# Redesigning a minibinder against an M67 family metallopeptidase

The target is an M67 family metallopeptidase from a Chloroflexota bacterium; the chain shown may be one domain of it.

Target sequence: MKLSNTQLAQLIAHARRDAPNETCGLIGGKDQRALKIYPLKNTHATPRVNFYADPLELLAAFRDIEANGWEHLAIYHSHCATEAYPSETDIARAYYPDAAHLIISLADPEQPRTRAFRISAGQVTEISVEVSAAQ

Starting binder, 65 residues: RRSSLTEREKEIVRKAIEAARRYKRNGRSPELLHELQEAFYPLFAAGGISPETIDAAERVVEAIR

Predicted structure:
């Protein structure tokens, strides 16, 4: 999938702002190119190690993706203390097999890592994240 | 796309609405929030993004309020 430098900076800034709680959100776009980031409120009961997007905000984001004729390219969340790799819980709750699962790790807060995965039927496959200059 | 929800999607919606009502009625407890989240999230995975699935999700969200 393809991100601009500005979009990657937005994801990292969101993760840093919400730390030590996990951040989450959606990415809408077309032809594997991110066009809009939808930051969402994490409403999980234990948000330091889990995420659930607020249902109202999730609905609003999906409505906007549909209204623009875009696709749900990615769901993203952060790991505040662990590597950028899906946990057992992330795999079990991967409801979107056709979307990328993008993870921002702040385990090294001076050097955030961003990785993306396809997760389907319990199988994890890493996918490339191309980052280009902002428009 | 489709003009109606599948039977699986209808069952997802029914369970999510019931979970939303229980959550609201019983003091919005963390346990019931977890049940609601687990019931709500599969809807878009099962049915994709469409006017029908968006309208169904709206009904669930209204039951939370």
């Amino acid at each position: 999938m393809k991100l601009s430098n500005t979009q990657l900076a937005q994801l990292i800034a969101h993760a840093r702002r919400d730390a030590p709680n996990e951040t989450c959100g959606l990415i809408g776009g077309k032809d594997q190119r991110a066009l809009k980031i939808y930051p969402l409120k994490n409403t999980h009961a234990t948000p330091r190690v889990n995420f659930y997007a607020d249902p109202l905000e999730l609905l609003a984001a999906f409505r906007d993706i549909e209204a623009n004729g875009w696709e749900h390219l990615a769901i993203y969340h952060s790991h505040c203390a662990t590597e950028a790799y899906p946990s057992e819980t992330d795999i079990a709750r991967a409801y979107y097999p056709d979307a990328a699962h993008l993870i921002i790790s702040l385990a090294d807060p001076e050097q955030p890592r961003t990785r993306a995965f396809r997760i389907s039927a319990g199988q994890v496959t890493e996918i490339s994240v191309e980052v280009s200059a902002a428009q | 796309r489709r003009s109606s929800l599948t039977e699986r999607e209808k069952e997802i919606v029914r369970k999510a609405i019931e979970a939303a009502r229980r959550y609201k009625r019983n003091g919005r407890s963390p346990e019931l929030l977890h049940e609601l989240q687990e019931a709500f999230y599969p809807l878009f995975a099962a049915g994709g993004i469409s006017p029908e699935t968006i309208d169904a999700a709206e009904r669930v969200v209204e039951a939370i309020r």

The structures are models, and every effect on binding described here comes from a calculated score of the interface, not from an experiment.

## P30L and F44Y

The first mutant changes two residues of the binder's second helix. Pro30 only grazes target Ala45, while Phe44 packs against target Phe62. The replacements are leucine at 30 and tyrosine at 44.

The double mutant is a poorer predicted binder, so the starting design remains the current lead. Neither new side chain is placed with confidence. Tyrosine adds a polar hydroxyl where phenylalanine met a greasy partner, which may be part of the cost, but the two replacements can't be separated.

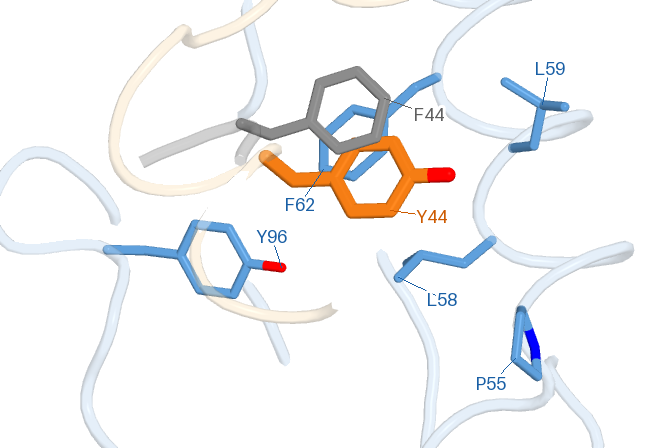
Close-up of F44Y, with the old side chain in gray, the new one in orange and target residues, including Leu58 and Phe62, in blue. Throughout, dashed lines are the polar contacts of just the one model drawn; some don't hold up in repeat predictions, and the text doesn't count them.

## Y41E and P42R

Both residues again sit in helix 2. Binder Tyr41 packs on target Tyr52, Ala53, Leu58 and Tyr95, and its side chain hydrogen-bonds to the backbone of Ala53. Its neighbor Pro42 packs on target Tyr95. Glutamate replaces the tyrosine and arginine replaces the proline.

The model gives this pair a predicted gain, and it becomes the current lead. Glu41 and Arg42 both keep contact with target Tyr95, though most of the old tyrosine's contacts are gone. Elsewhere, binder Gln37 now reaches target Pro55 and Ile49 reaches His72, while Phe40 loses Leu58. One plausible factor is the acid's charge, opposite to that of nearby target Arg93, although no salt bridge between them is modelled here.

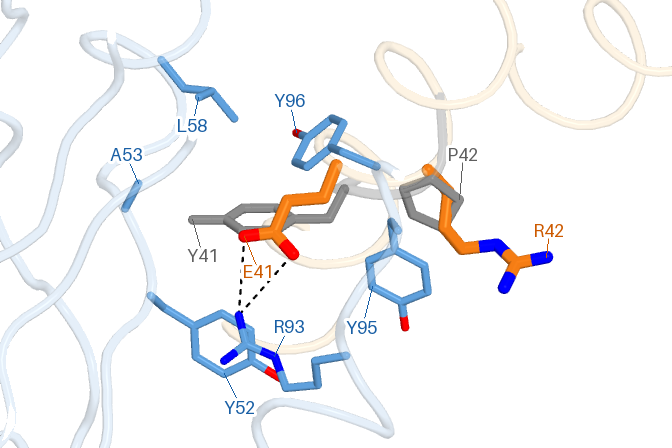
Close-up of Y41E and P42R, with target residues including Tyr52, Arg93 and Tyr95.

## F44M

Binder Phe44, packed on target Phe62, is now replaced by methionine, with nothing else altered.

This mutant scores about level with the current lead, which is kept. Met44 still packs on target Phe62. Binder Phe40 picks up Leu58, and Pro51 gives up Glu66. Methionine is also large and hydrophobic, which probably explains why so little changes.

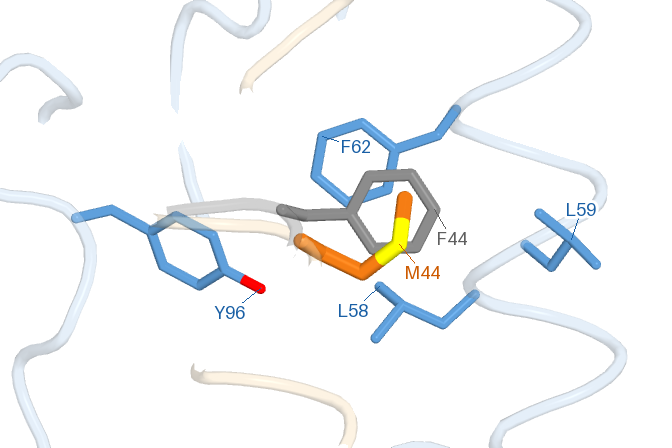
Close-up of F44M, with target residues including Leu58 and Phe62.

## E38R and I54T

Glu38, in helix 2, hydrogen-bonds to and packs on target Tyr95. Ile54, in helix 3, packs on target Arg63 and Glu66. Arginine goes in at 38 and threonine at 54.

The predicted loss is large, and the lead stands. Neither new side chain settles into a reliable position. Arginine reverses the charge close to target Arg93, so repulsion is a likely contributor, but the share owed to threonine is unknown.

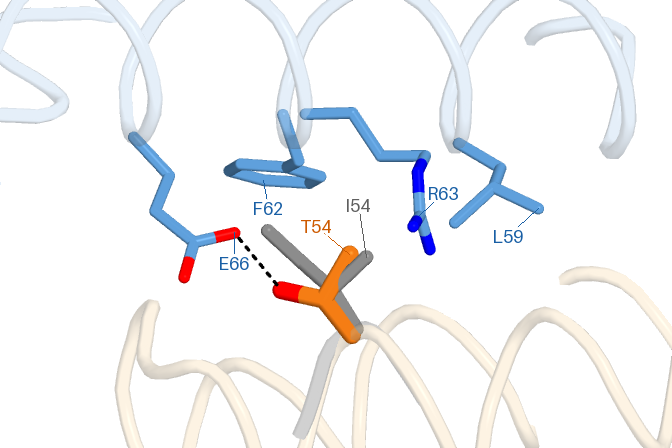
Close-up of I54T, with target residues including Arg63 and Glu66.

## R42K and I54V

Here the substitutions are conservative: lysine for Arg42, which packs on target Tyr95, and valine for Ile54, which packs on target Arg63 and Glu66.

By the model, this mutant is less likely to bind than the current lead, which carries on unchanged. Lys42 keeps its contact with target Tyr95, whereas Val54 keeps Arg63 but loses Glu66. Valine is smaller than isoleucine and may simply fill less space, though the lysine could also contribute.

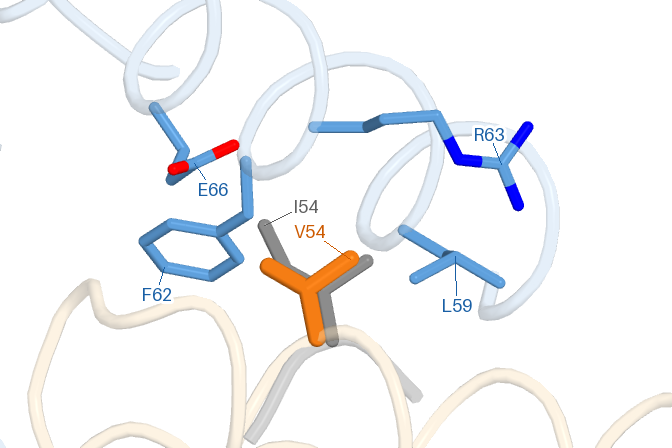
Close-up of I54V, with target residues including Arg63 and Glu66.

## R42A and F44A

Two helix 2 side chains are cut back to alanine: Arg42, on target Tyr95, and Phe44, on target Phe62.

The truncations are together predicted to diminish binding severely, and the lead is retained. Neither alanine has a dependable contact in the model. Loss of side-chain bulk is the natural inference, without saying which position matters more.

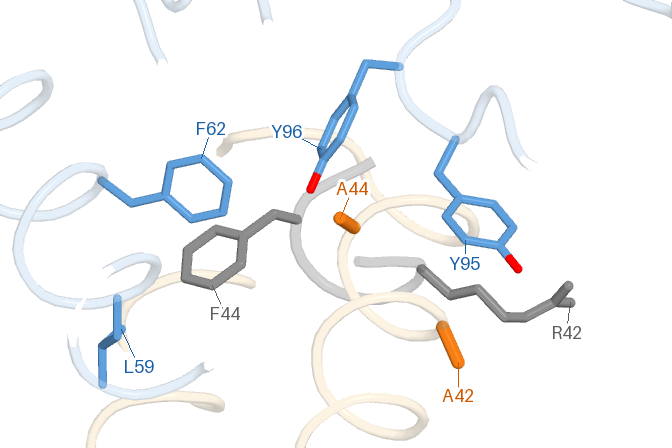
Close-up of R42A and F44A, with target residues including Phe62 and Tyr95.

## A45M

Binder Ala45, near the end of helix 2, packs on target Tyr95 and Tyr96. Methionine replaces it.

The mutant scores below the current lead and is set aside. The model can't place Met45 with any certainty. Alanine's small size probably suits the space beside these two tyrosines, where a longer side chain may not fit easily.

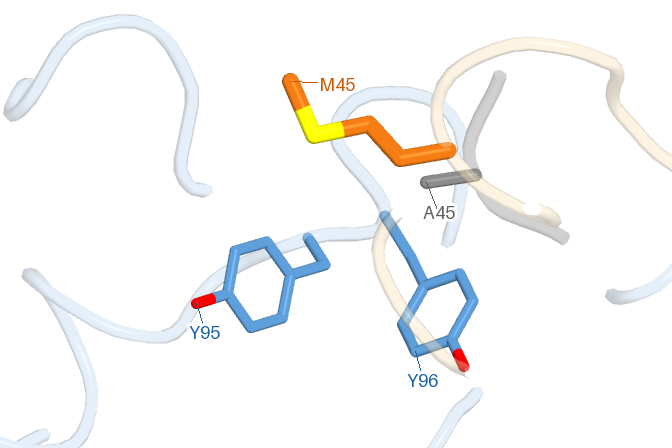
Close-up of A45M, with target residues Tyr95 and Tyr96.

## V61I

Binder Val61, in helix 3, packs on target Leu56 and Leu59. Isoleucine adds one carbon.

There is essentially no predicted change, and the lead is kept. Ile61 touches target Pro55 and Leu56 in place of the former pair, and binder Glu58 loses its packing on Leu59. Both side chains are branched and hydrophobic, so near equivalence is unsurprising.

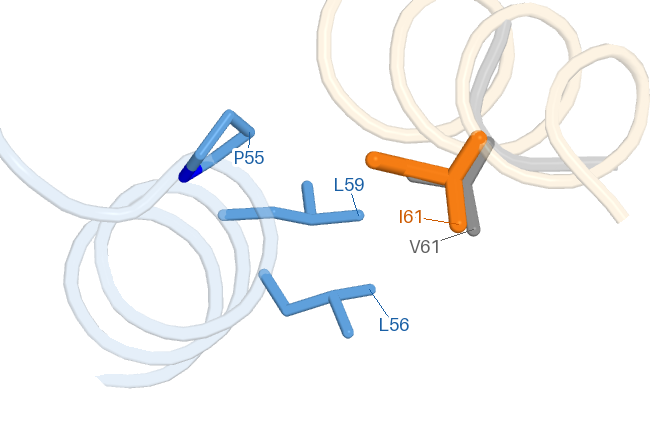
Close-up of V61I, with target residues Pro55, Leu56 and Leu59.

## E38Q and E41D

These replacements alter two acids in helix 2. Glu38 hydrogen-bonds to and packs on target Tyr95; Glu41 packs on the same tyrosine. Glutamine removes the charge at 38, and aspartate shortens the acid at 41.

The result is a poorer predicted binder, so the lead does not move. Neither new side chain is confidently positioned. Losing a negative charge near target Arg93 may hurt, but the shorter acid at 41 could be responsible instead.

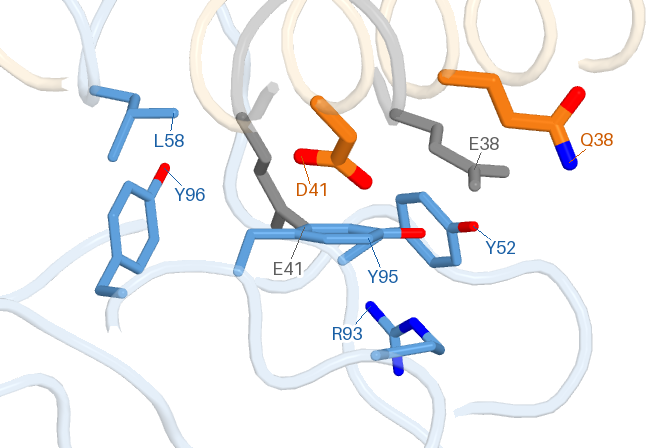
Close-up of E38Q and E41D, with target residues including Arg93 and Tyr95.

## E38D

Glu38 is revisited alone. It hydrogen-bonds to and packs on target Tyr95, and aspartate now takes its place.

This single replacement is predicted to boost binding and becomes the current lead. Asp38 keeps the hydrogen bond and packing at target Tyr95 and adds packing on Tyr52. Binder His34 gains a side-chain hydrogen bond to the backbone of target Ala45, and Phe44 gains Leu58. The shorter acid keeps its charge and may allow a closer fit.

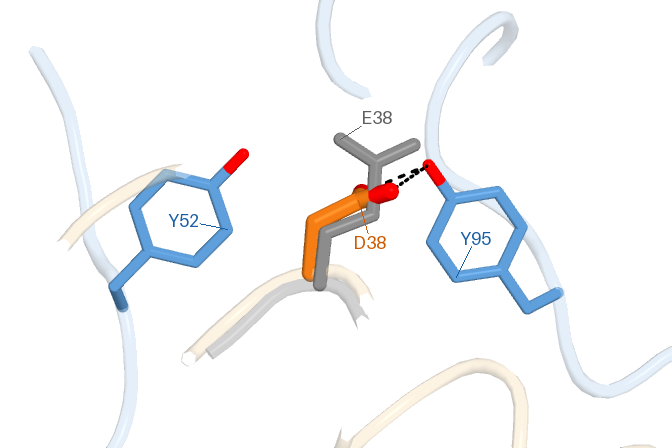
Close-up of E38D, with target residues Tyr52 and Tyr95.

## H34F and Q37D

His34, in helix 2, packs on target His44 and Tyr52 and hydrogen-bonds to the backbone of Ala45. One turn along, Gln37 hydrogen-bonds to target Thr43 and packs on Tyr52 and Pro55. Phenylalanine and aspartate replace them.

This mutant scores far below the current lead, which stays. Phe34 keeps only target Tyr52. Asp37 keeps Tyr52, hydrogen-bonds to the backbone of Ala53 and forms a salt bridge with Arg93. Those new polar contacts evidently don't rescue the pair; one likely cost is the hydrogen bond that phenylalanine's side chain can't make.

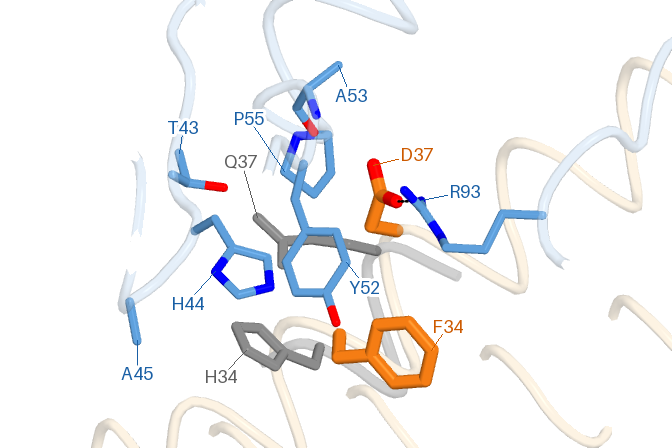
Close-up of H34F and Q37D, with target residues including Ala45, Tyr52 and Arg93.

## E58R

Binder Glu58, in helix 3, packs on target Leu59 and forms a salt bridge with Arg63. Arginine replaces it.

The model predicts a loss, and the lead is unchanged. Arg58 has only a marginal contact with target Leu59, even as binder Phe40 gains Leu58 and Leu59. The probable reason is charge: a salt bridge gives way to two positive side chains near each other.

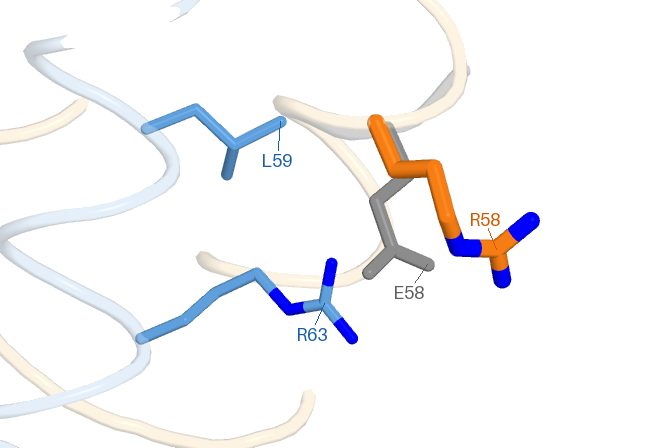
Close-up of E58R, with target residues Leu59 and Arg63.

## A45G and I54K

Binder Ala45 packs on target Tyr95 and Tyr96; Ile54, over in helix 3, packs on target Arg63 and Glu66. They become glycine and lysine.

Together they make a far poorer predicted binder, and the lead survives. Gly45 has only faint contacts with target Tyr95, Tyr96 and Pro97. Lys54 does form a salt bridge with Glu66, but loses Arg63. That attraction seems not to offset the hydrophobic surface given up across the two sites.

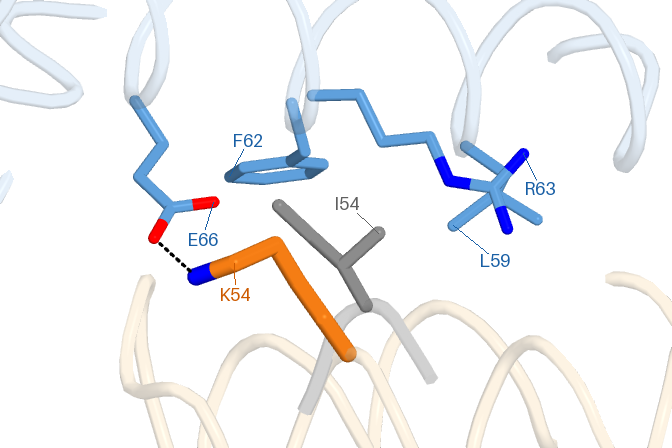
Close-up of I54K, with target residues including Arg63 and Glu66.

## H34F and E41L

Phenylalanine returns at 34, where histidine packs on target His44 and Tyr52 and hydrogen-bonds to the backbone of Ala45. Alongside it, leucine replaces Glu41, which packs on target Tyr95 and, in the current lead, forms a salt bridge with Arg93.

Again the predicted loss is large, leaving the lead in place. Phe34 retains target Tyr52, and Leu41 packs on Tyr95 and Tyr96. Leucine can't replace the acid's salt bridge, a likely penalty, though H34F may account for much of the damage.

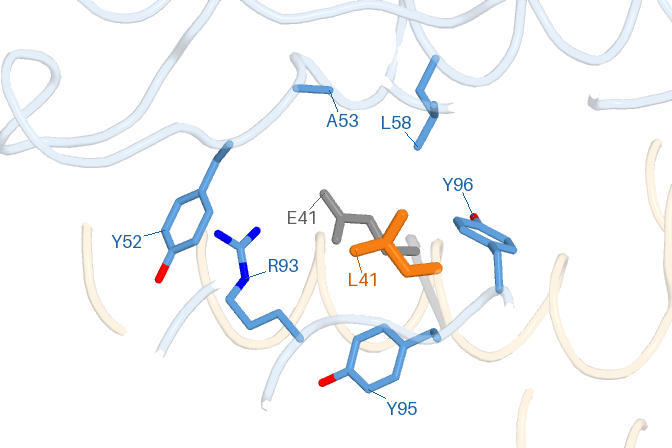
Close-up of E41L, with target residues including Arg93, Tyr95 and Tyr96.

## H34F

The histidine replacement is now tested by itself, against the same contacts with target His44, Ala45 and Tyr52.

Alone, it is much less likely to bind, by the model, so His34 stays in the lead. Phe34 packs on target Ala45 and Tyr52, but the hydrogen bond to the Ala45 backbone is gone, as is Asp38's packing on Tyr52. Phenylalanine offers bulk without a polar group, which probably accounts for the drop.

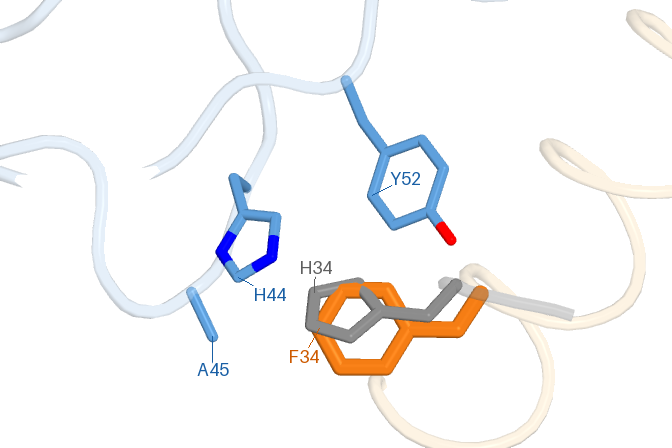
Close-up of H34F, with target residues His44, Ala45 and Tyr52.

## E41Y and I49L

Tyrosine returns at 41, replacing the glutamate that contacts target Arg93 and Tyr95. In the loop after helix 2, leucine replaces Ile49, which packs on target Phe62, Ile65, Glu66 and His72.

The pair scores far below the current lead, which holds. Tyr41 regains broad packing on target Tyr52, Leu58, Tyr95 and Tyr96, plus a hydrogen bond to the Ala53 backbone. Leu49 loses only His72. The extra contacts do not pay off; loss of the acid near Arg93 may be why, with leucine's part unresolved.

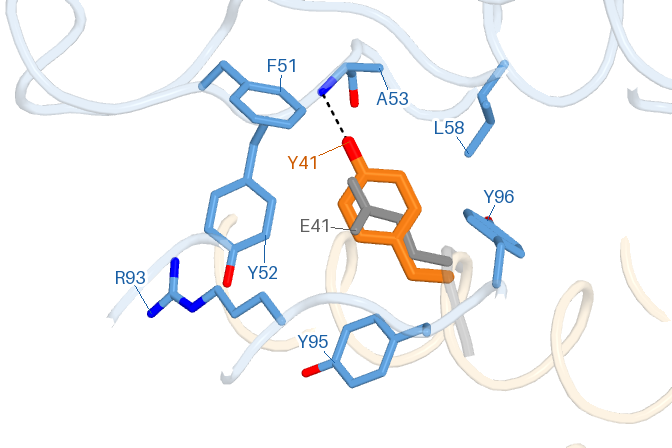
Close-up of E41Y, with target residues including Tyr52, Arg93 and Tyr95.

## S3T and L36F

Ser3, in the binder's N-terminal loop, and Leu36, in helix 2, both lack a steady target contact. They become threonine and phenylalanine.

This mutant is a better predicted binder and becomes the current lead. Thr3 still has no steady contact, but Phe36 packs on target Pro55. Binder Pro30 also gains Ala45, Gln37 the backbone of Ala53, and Phe40 Leu58. Phenylalanine's larger hydrophobic surface is the likelier source of the gain, though the two were never separated.

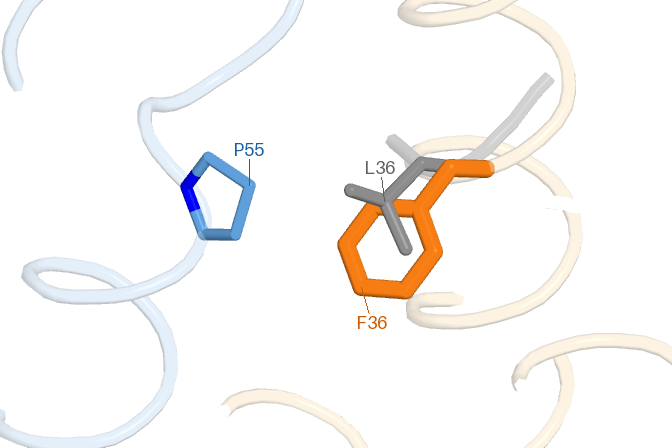
Close-up of L36F, with target residue Pro55.

## E41W

Glu41, which packs on target Tyr95, is replaced by tryptophan.

The predicted loss is large, and the glutamate stays. Trp41 packs on target Phe51, Ala53, Ile75, Tyr95 and Tyr96, and its backbone hydrogen-bonds to Tyr96. Elsewhere, Pro30, Gln37 and Phe44 each lose a contact. More aromatic surface evidently isn't enough here, perhaps because the negative charge is lost.

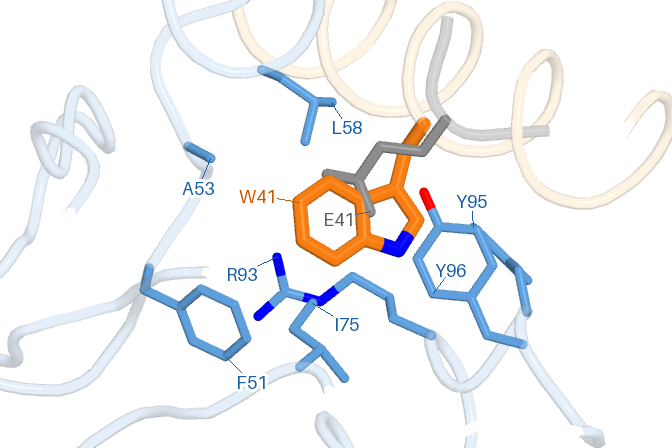
Close-up of E41W, with target residues including Ala53, Arg93, Tyr95 and Tyr96.

## L33S

Binder Leu33, in helix 2, lies at the margin of the interface, with a slight contact to target Thr43. Serine replaces it.

The mutant is a poorer predicted binder, and the current lead is final. Ser33 has no steady target contact, Gln37 loses the Ala53 backbone and Phe44 loses Leu58. Serine is smaller and more polar, but these modest changes only partly explain the result.

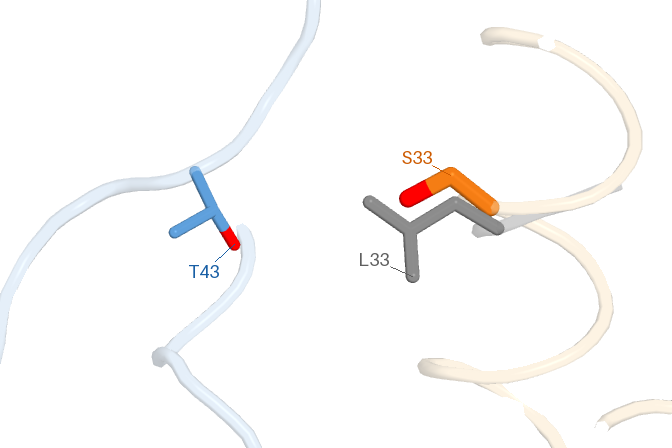
Close-up of L33S, with target residue Thr43.

## The final design

The overall best design carries S3T, L36F, E38D, Y41E and P42R, and is predicted to bind far better than the start.

Final binder: RRTSLTEREKEIVRKAIEAARRYKRNGRSPELLHEFQDAFERLFAAGGISPETIDAAERVVEAIR

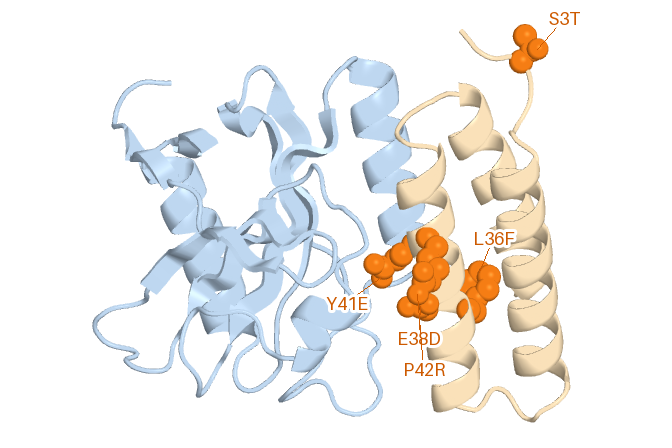
The whole final complex, with the target in pale blue, the binder in pale orange and the side chains that differ from the start as orange spheres.

## What this target wants from a binder

The predictions favor a helix 2 that combines hydrophobic packing with well-placed polar and acidic groups. His34 is the clearest polar requirement: phenylalanine alone causes a large predicted loss. At 38, a short acid is favored beside target Tyr95 and Arg93. Glutamate also looks best at 41. Tryptophan there is strongly disfavored on its own, and tyrosine, leucine and aspartate fare badly in combinations. Arg42 arrives in a favorable pair, and both pairs that remove it score lower, so its own value is likely but unproven.

Around target Pro55, Leu58, Leu59 and Phe62, the model favors hydrophobic side chains. Position 44 accepts phenylalanine or methionine, and 61 accepts valine or isoleucine. Phe36 probably helps by covering Pro55. Ile54 is best left alone, although every replacement there came with a second change. Leu33 earns its place even at the margin.

Ala45 should stay small beside target Tyr95 and Tyr96: methionine is disfavored, and glycine did poorly alongside I54K. Glu58 should remain acidic to pair with target Arg63.

What to avoid, then, is positive charge facing Arg63 and probably Arg93, polar replacements in the hydrophobic patch, and bulk added merely to collect contacts. Position 41 shows why: larger side chains touch more of the target there, yet the predictions still favor the acid.